# A nanobody against the strands and loops of GreA

The surface covered by this nanobody lay on GreA, a bacterial transcription elongation factor. It consisted of several β-strands and their adjoining loops, where acidic side chains sat among aromatic and aliphatic ones.

Target sequence: MSNDSMLSQEGFDKLTKELEFLKGPERQRIAENIREAKSHGDLKENAMYHEAKLNQTRLESRIAELERVLMHAQIIDMEHEEGTAHLGSKIVLEDLEWGDKMKIELVGAFEADPINDLISVAAPMGAALLGKRAGEEIEVEAPAGTQKYKILSVD

Starting binder sequence: QVQLVESGGGLVQAGGSLRLSCTASGRTDIVAKAAWFRQAPGKERDRVSAINWDFGLTWYHDSVKGRFTISRDNAKNTVYLQMNSLKPEDTAVYYCAALMRDSDEDNEKKTYWGQGTQVTVSS

Modelled complex:
């Protein structure tokens, strides 16, 4: 169980806040949506009711997942040299092929969400960034070939 | 040969929405990165949004952040730009660009450009 619940303190706090929101306001909102769907006409009630029940199922699944992760959480605080990328670092990258500048945050595997710029330290890009400093270039292997980035800053 | 085909442009009132599509046509390709650019008359072509295909990272110009969403459909070799809350300032020709490996040309990656699709946002 040790490897799937490693979190930074910031990560733990964020998930705790999400769990509180889901168990409180969001659960209440979805319960009210179900109640309202039952009060409408048959055709409308059927579609609205089923959607609300699906959302309830998704909510309760997420709650259970968060409770498991937080119950088994191991908060880690990595030793690192000043200015080097580590768990929790916010990094600005330049894509050397097109010049795009992107801001990402290095997180643990459970927190990873590349669409929202949260990159796992265990993923190829995250692993390539660990221990690097501003000014360094990295190469990351991908199905479409090697991709090259320059680290512009590490916070 | 590979060509990018944009669609979805048109005339829309301010506050409205459009979804642009860009599909690779021709031979099969492996997309590494895709982007949308726009160019108003007399201005330089500016990058609006980009997506790193393999890692899922997205980028948005500040002027469109929160209003536009870039996404992809791997099964269709298609990238989308959902444009909401459109403003007259968004009026431009929108171009799709993609960096991809052409399966017929060894492992060399090439940047491809579409022909552009007009977006006009009226007051």
């Amino acid at each position: 169980m040790s490897n799937d619940s490693m979190l930074s303190q910031e990560g733990f706090d964020k998930l705790t806040k999400e769990l509180e929101f889901l168990k409180g306001p969001e659960r209440q909102r979805i319960a009210e949506n179900i109640r309202e769907a039952k009060s409408h006409g048959d055709l409308k009630e059927n579609a609205m009711y089923h959607e609300a029940k699906l959302n309830q199922t998704r909510l309760e699944s997420r709650i259970a997942e968060l409770e498991r992760v937080l119950m088994h959480a191991q908060i880690i605080d990595m030793e690192h040299e000043e200015g080097t990328a580590h768990l929790g670092s916010k990094i600005v990258l330049e894509d050397l092929e097109w010049g795009d500048k992107m801001k990402i945050e290095l997180v643990g595997a459970f927190e990873a969400d590349p669409i929202n710029d949260l990159i796992s330290v265990a993923a190829p890009m995250g692993a390539a960034l660990l221990g690097k400093r501003a000014g360094e270039e990295i190469e990351v292997e991908a199905p479409a070939g090697t991709q090259k980035y320059k680290i512009l800053s590490v916070d | 040969q590979v060509q990018l085909v944009e669609s979805g442009g048109g005339l829309v009132q301010a506050g409205g929405s459009l979804r642009l599509s860009c599909t690779a046509s021709g031979r099969t390709d492996i997309v590494a990165k895709a982007a949308w650019f726009r160019q108003a008359p007399g201005k330089e072509r500016d990058r609006v949004s980009a997506i790193n295909w393999d890692f899922g990272l997205t980028w948005y110009h500040d002027s469109v952040k929160g209003r536009f969403t870039i996404s992809r459909d791997n099964a269709k070799n298609t990238v989308y730009l959902q444009m909401n809350s459109l403003k007259p300032e968004d009026t431009a020709v929108y171009y799709c660009a993609a960096l991809m490996r052409d399966s017929d040309e060894d492992n060399e990656k090439k940047t491809y450009w579409g022909q552009g699709t007009q977006v006009t946002v009226s007051s």

Residues are numbered sequentially along each chain, not by an antibody convention. All structures and outcomes came from computational prediction, and none was measured at the bench. Each trial edited the best design so far, called the current lead, and was judged against it. The starting binder could not be placed on GreA with confidence.

## The binder's CDR loops

In trial 1, the predicted binding call for R101L in CDR3 was no change. Exchanging a positive charge for a hydrophobic side chain left the binder's placement uncertain, and the starting design remained the current lead.

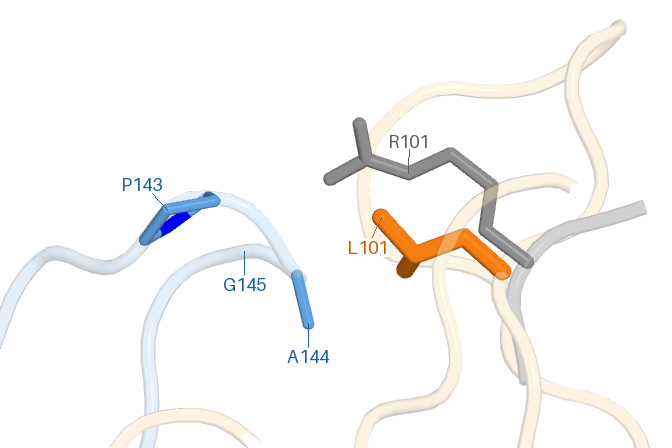
Binder edit R101L near target P143, A144 and G145, with the old side chain gray, the new one orange and target residues blue. The close-ups each come from a single predicted structure, whose polar contacts are dashed; the discussion ignores those that don't recur across predictions.

For D54M in trial 2, the model expected binding to fall. This CDR2 edit replaced a short carboxylate with a flexible, nonpolar chain. Neither design offered reliable contacts to explain the loss, and the aspartate stayed.

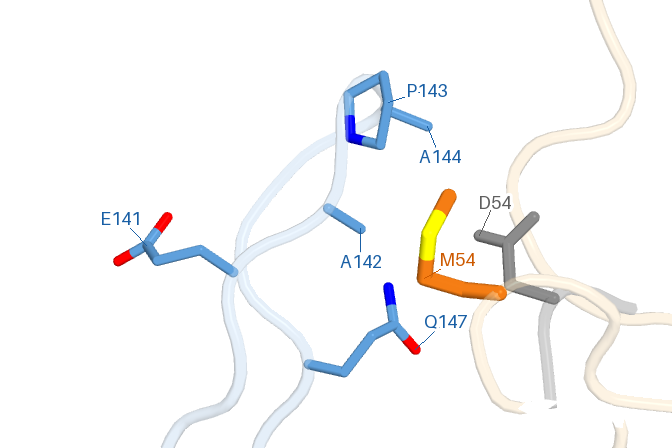
Binder edit D54M beside target A142, P143, A144 and Q147.

Trial 3 modified the binder through G56A, and its predicted affinity held steady. The added methyl group in CDR2 rested against target P114, whereas the glycine version had no dependable placement. That small contact brought no evident advantage, and the edit was not kept.

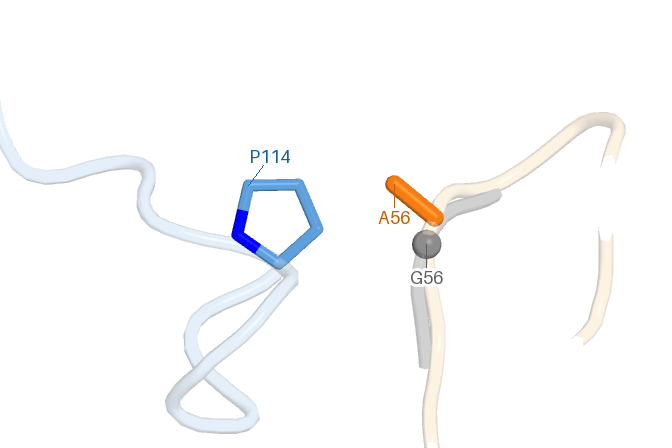
Binder edit G56A beside target P114.

Trial 4 introduced L57F, and computed affinity was neither raised nor lowered relative to the current lead. With either an aliphatic or an aromatic group at this CDR2 position, the binding geometry was unresolved. Leucine was retained.

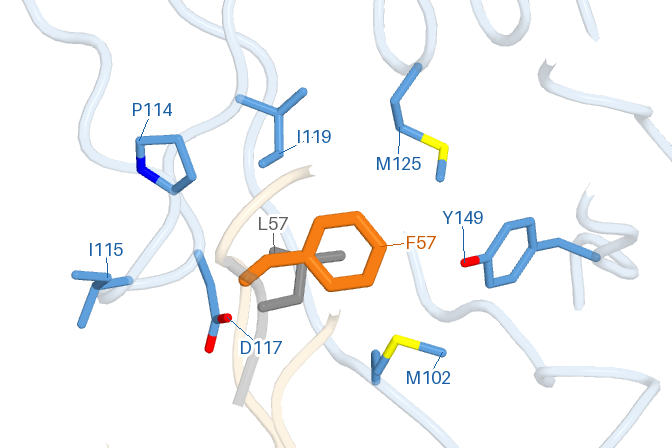
Binder edit L57F among target M102, P114, I119 and M125.

With K33R in CDR1 and N52R and G56E in CDR2, the binder of trial 5 was predicted to underperform the current lead. The edits added bulk and rearranged charge, but no trustworthy complex emerged and none could be blamed individually. All were dropped.

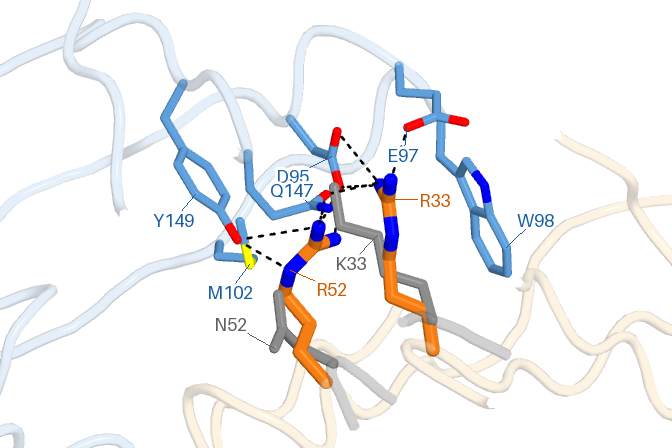
Binder edits K33R and N52R near target D95, E97, W98 and M102.

The variant of trial 6, carrying F55T and T58F in CDR2 and R101Y in CDR3, behaved in the model as a compromised binder. An aromatic ring was removed at one site and rings were added at the others. Without a settled placement the cause remained unknown, and the set was discarded.

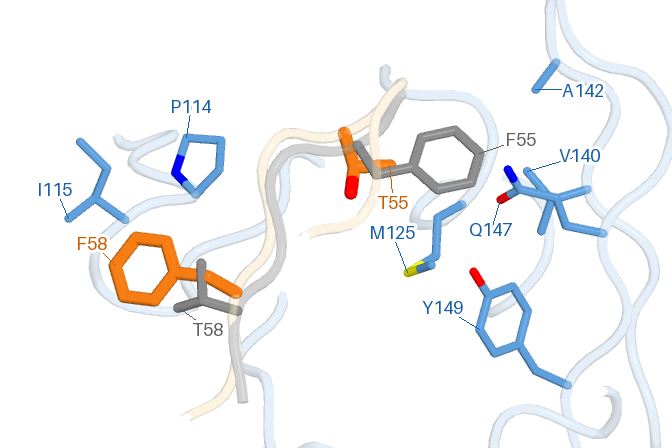
Binder edits F55T and T58F near target P114, M125, V140 and Y149.

## Around the target's D95, E97 and D100

In trial 7, the predicted binding call for N52Y, R101L and K109R together was a gain. A defined interface appeared where placement had been uncertain. In CDR2, binder Y52 hydrogen-bonded to target D95 and D100 and lay against D95 and M102. In CDR3, binder R109 formed a salt bridge with target E97 and a hydrogen bond to the T146 backbone, while binder L101 only grazed target A144.

Tyrosine seemed well suited to this mixed patch, offering a ring to the methionine and a hydroxyl to the carboxylates. R101L alone had been neutral, but the trial could not divide the credit. All three edits passed into the current lead.

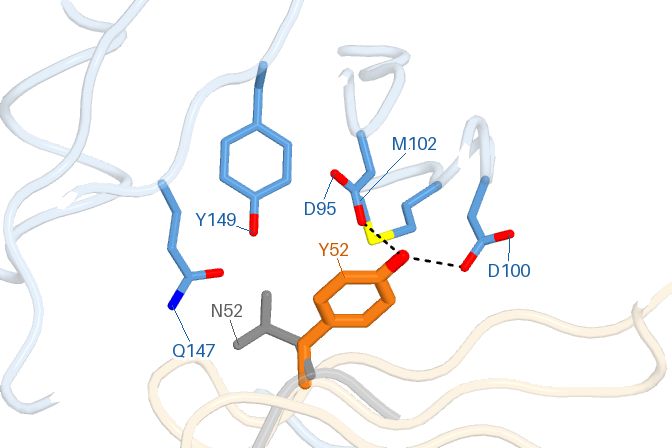
Binder edit N52Y facing target D95, D100 and M102.

For Y52D in trial 8, the model expected binding to fall sharply. The tyrosine's contacts with target D95, D100 and M102 gave way to an unresolved complex. Aspartate lacked both the reach and the ring, and probably met repulsion from the target's carboxylates. Tyrosine stayed.

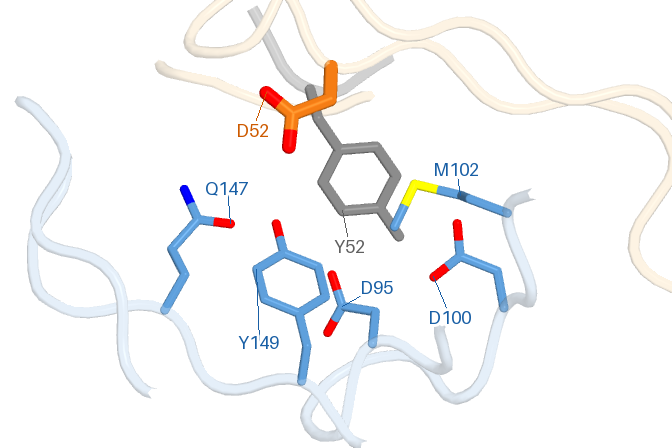
Binder edit Y52D facing target D95, D100 and M102.

Trial 9 altered CDR1 through K33A, and predicted affinity fell steeply. Binder K33 had made salt bridges with target D95 and E97 while lying along E97 and W98. With alanine, the binder could no longer be placed reliably, suggesting that this site needed a long, positive side chain. The edit was rejected.

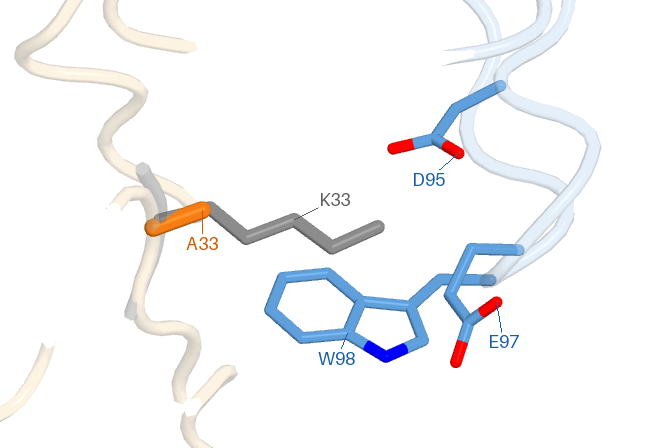
Binder edit K33A beside target D95, E97 and W98.

Trial 10 combined Y52F, D54E and L99Y, and computed affinity was lowered relative to the current lead. Beforehand, binder Y52 had hydrogen-bonded to target D95 and D100, binder D54 had rested on target A142 and P143, and L99 in CDR3 had met target W98. Afterward, no placement was dependable. The missing hydroxyl was a plausible cause, though either enlarged side chain might have contributed. None was kept.

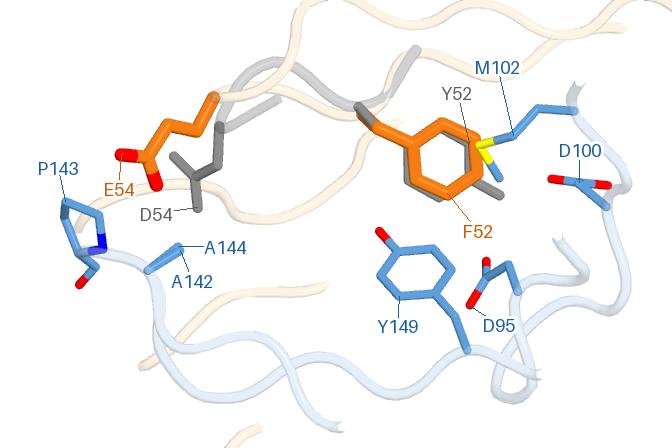
Binder edits Y52F and D54E near target D95, D100, A142 and P143.

With K33R in place, the binder of trial 11 was predicted to outperform the current lead by a wide margin. Arginine preserved lysine's salt bridges to target D95 and E97 and its contact with W98, and added a hydrogen bond to Q147. Elsewhere, binder I30 settled against target A144 and binder D54 bonded to the A144 backbone, while binder W59 lost its hold on target K101.

The longer reach and broad guanidinium group of arginine probably fitted this polar site better. The edit had belonged to a losing set in trial 5, on a different background, which showed how little a combined result revealed about its members. K33R was carried forward.

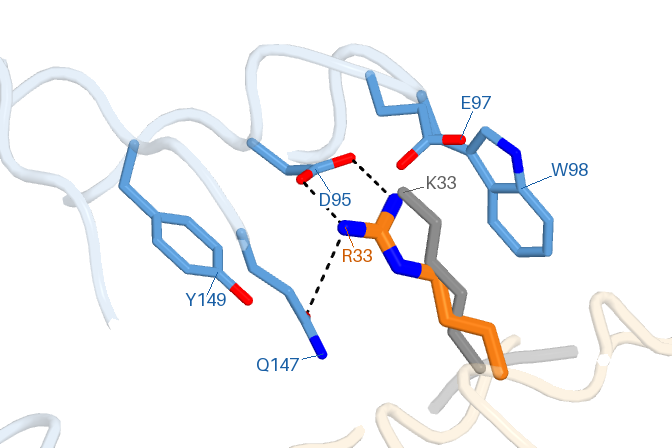
Binder edit K33R among target D95, E97, W98 and Q147.

In trial 12, variant Y52F behaved in the model as a severely compromised binder. Tyrosine had hydrogen-bonded to target D95 and D100 and contacted M102, but phenylalanine left the complex unresolved. Because only the hydroxyl was removed, its hydrogen bonds appeared central to the interface. Tyrosine was retained.

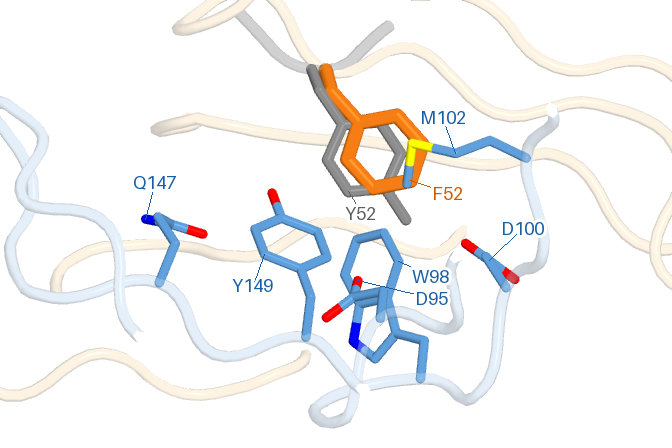
Binder edit Y52F beside target D95, D100, M102 and Y149.

## Along CDR2 and its neighbours

In trial 13, the predicted binding call for W53V was a gain. Neither side chain made persistent contact with GreA, so direct contacts did not explain the result. Binder R109 did acquire a hydrogen bond to the backbone of target A144, perhaps because the smaller residue let the loops settle differently. W53V joined the current lead.

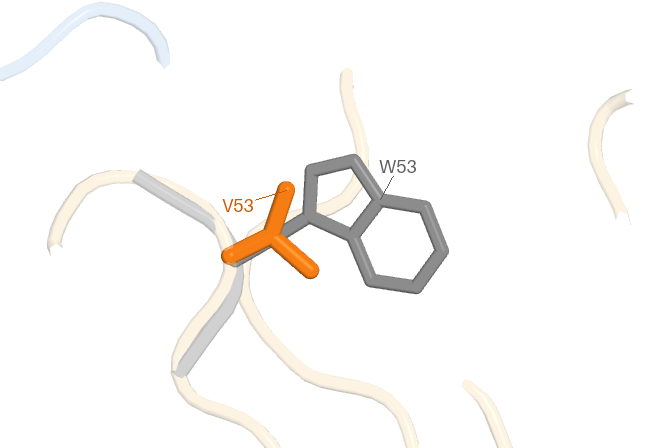
Binder edit W53V, with no target residue close enough to be drawn.

For A32I, I51N and G56N in trial 14, the model expected binding to fall greatly. Before and after, CDR1 position 32 only brushed target A144 and Q147, CDR2 position 56 skimmed target P114 and I115, and position 51 had no lasting target contact. The losses lay elsewhere: binder I30, R33 and L57 ceased to fit against target P143, E97 and M102, respectively. This suggested a disturbance of loop shape, though no single edit was implicated. The set was dropped.

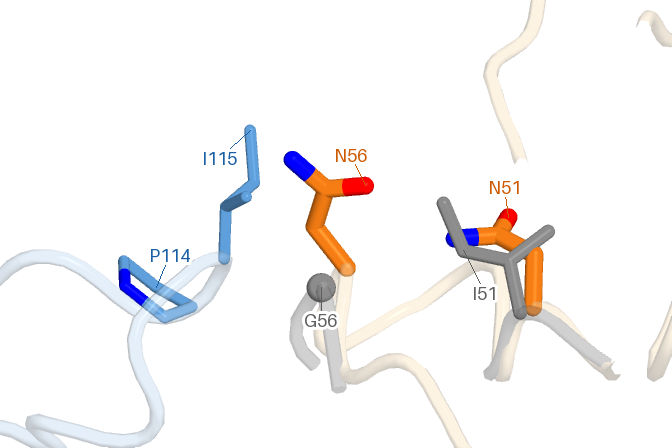
Binder edits G56N and I51N, with target P114 and I115.

Trial 15 changed the binder through A50Y, and its predicted affinity fell heavily. Alanine had nestled against target W98, whereas tyrosine contacted D100 and M102 and bonded to the K101 backbone. Binder R33 gained contacts with target D95, Q147 and Y149 but no longer lay against E97, and framework residue R47 lost both its packing and its backbone hydrogen bond with target W98. The bulky ring probably disrupted the fit around that tryptophan, at a cost the new contacts did not repay. Alanine stayed.

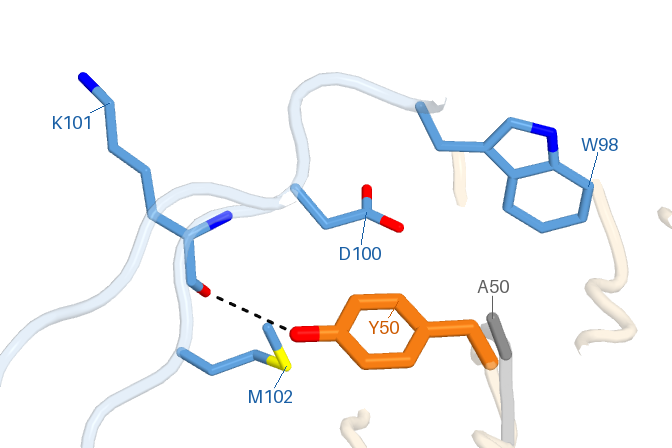
Binder edit A50Y beside target W98, D100, K101 and M102.

Trial 16 brought together D54I, G56A and L57E, and computed affinity was lowered far below that of the current lead. Binder D54 had lain along target A142 to A144, hydrogen-bonding to the A144 backbone and to Q147. Binder L57 had fitted against target M102, I104 and I119, while binder G56 made only glancing contact with target P114 and I115.

The variant could not be positioned reliably and was discarded. Removing a hydrogen-bonding side chain and putting charge against a hydrophobic patch were both plausible causes, but the trial did not separate them.

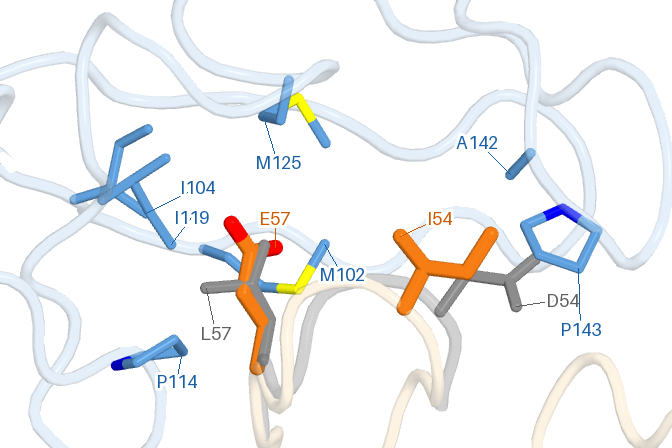
Binder edits D54I and L57E, laid onto the earlier design's pose, near target M102, I104, I119, A142 and P143.

## The interface as a whole

The best design was that of trial 13, carrying K33R, N52Y, W53V, R101L and K109R. It was predicted to bind far better than the start, although confidence in its modelled interface was only moderate.

Final binder sequence: QVQLVESGGGLVQAGGSLRLSCTASGRTDIVARAAWFRQAPGKERDRVSAIYVDFGLTWYHDSVKGRFTISRDNAKNTVYLQMNSLKPEDTAVYYCAALMLDSDEDNERKTYWGQGTQVTVSS

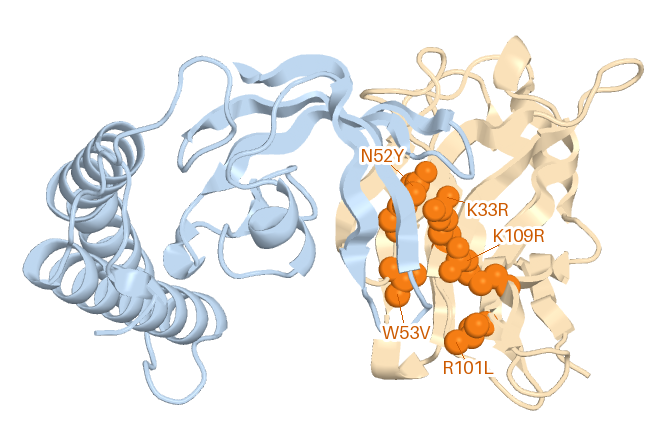
The whole final complex, with the target pale blue, the binder pale orange and side chains that differ from the start as orange spheres.

The predictions favored a binder that met the target's acidic patch with positive charge and hydrogen-bond donors. The clearest preferences were arginine at binder position 33, pairing with target D95 and E97, and tyrosine at 52, presenting its hydroxyl to target D95 and D100. Binder R109 also paired with target E97, though it was never tested alone.

Around this polar centre, the favored design enclosed target W98 with binder A35, R47, A50 and L99. Hydrophobic binder residues covered the strands, F55 meeting target M125, V140 and Y149, and L57 meeting target M102, I104 and I119. Binder I30 and the short, polar D54 held the target loop around A144. These roles rested mainly on modelled contacts. At binder position 53, valine was preferred to tryptophan despite making no steady contact.

The predictions disfavored alanine at binder position 33, an acid or a ring without its hydroxyl at 52, and a bulky ring at 50. Less directly, they argued against nonpolar replacements at 54 and a negative charge at 57.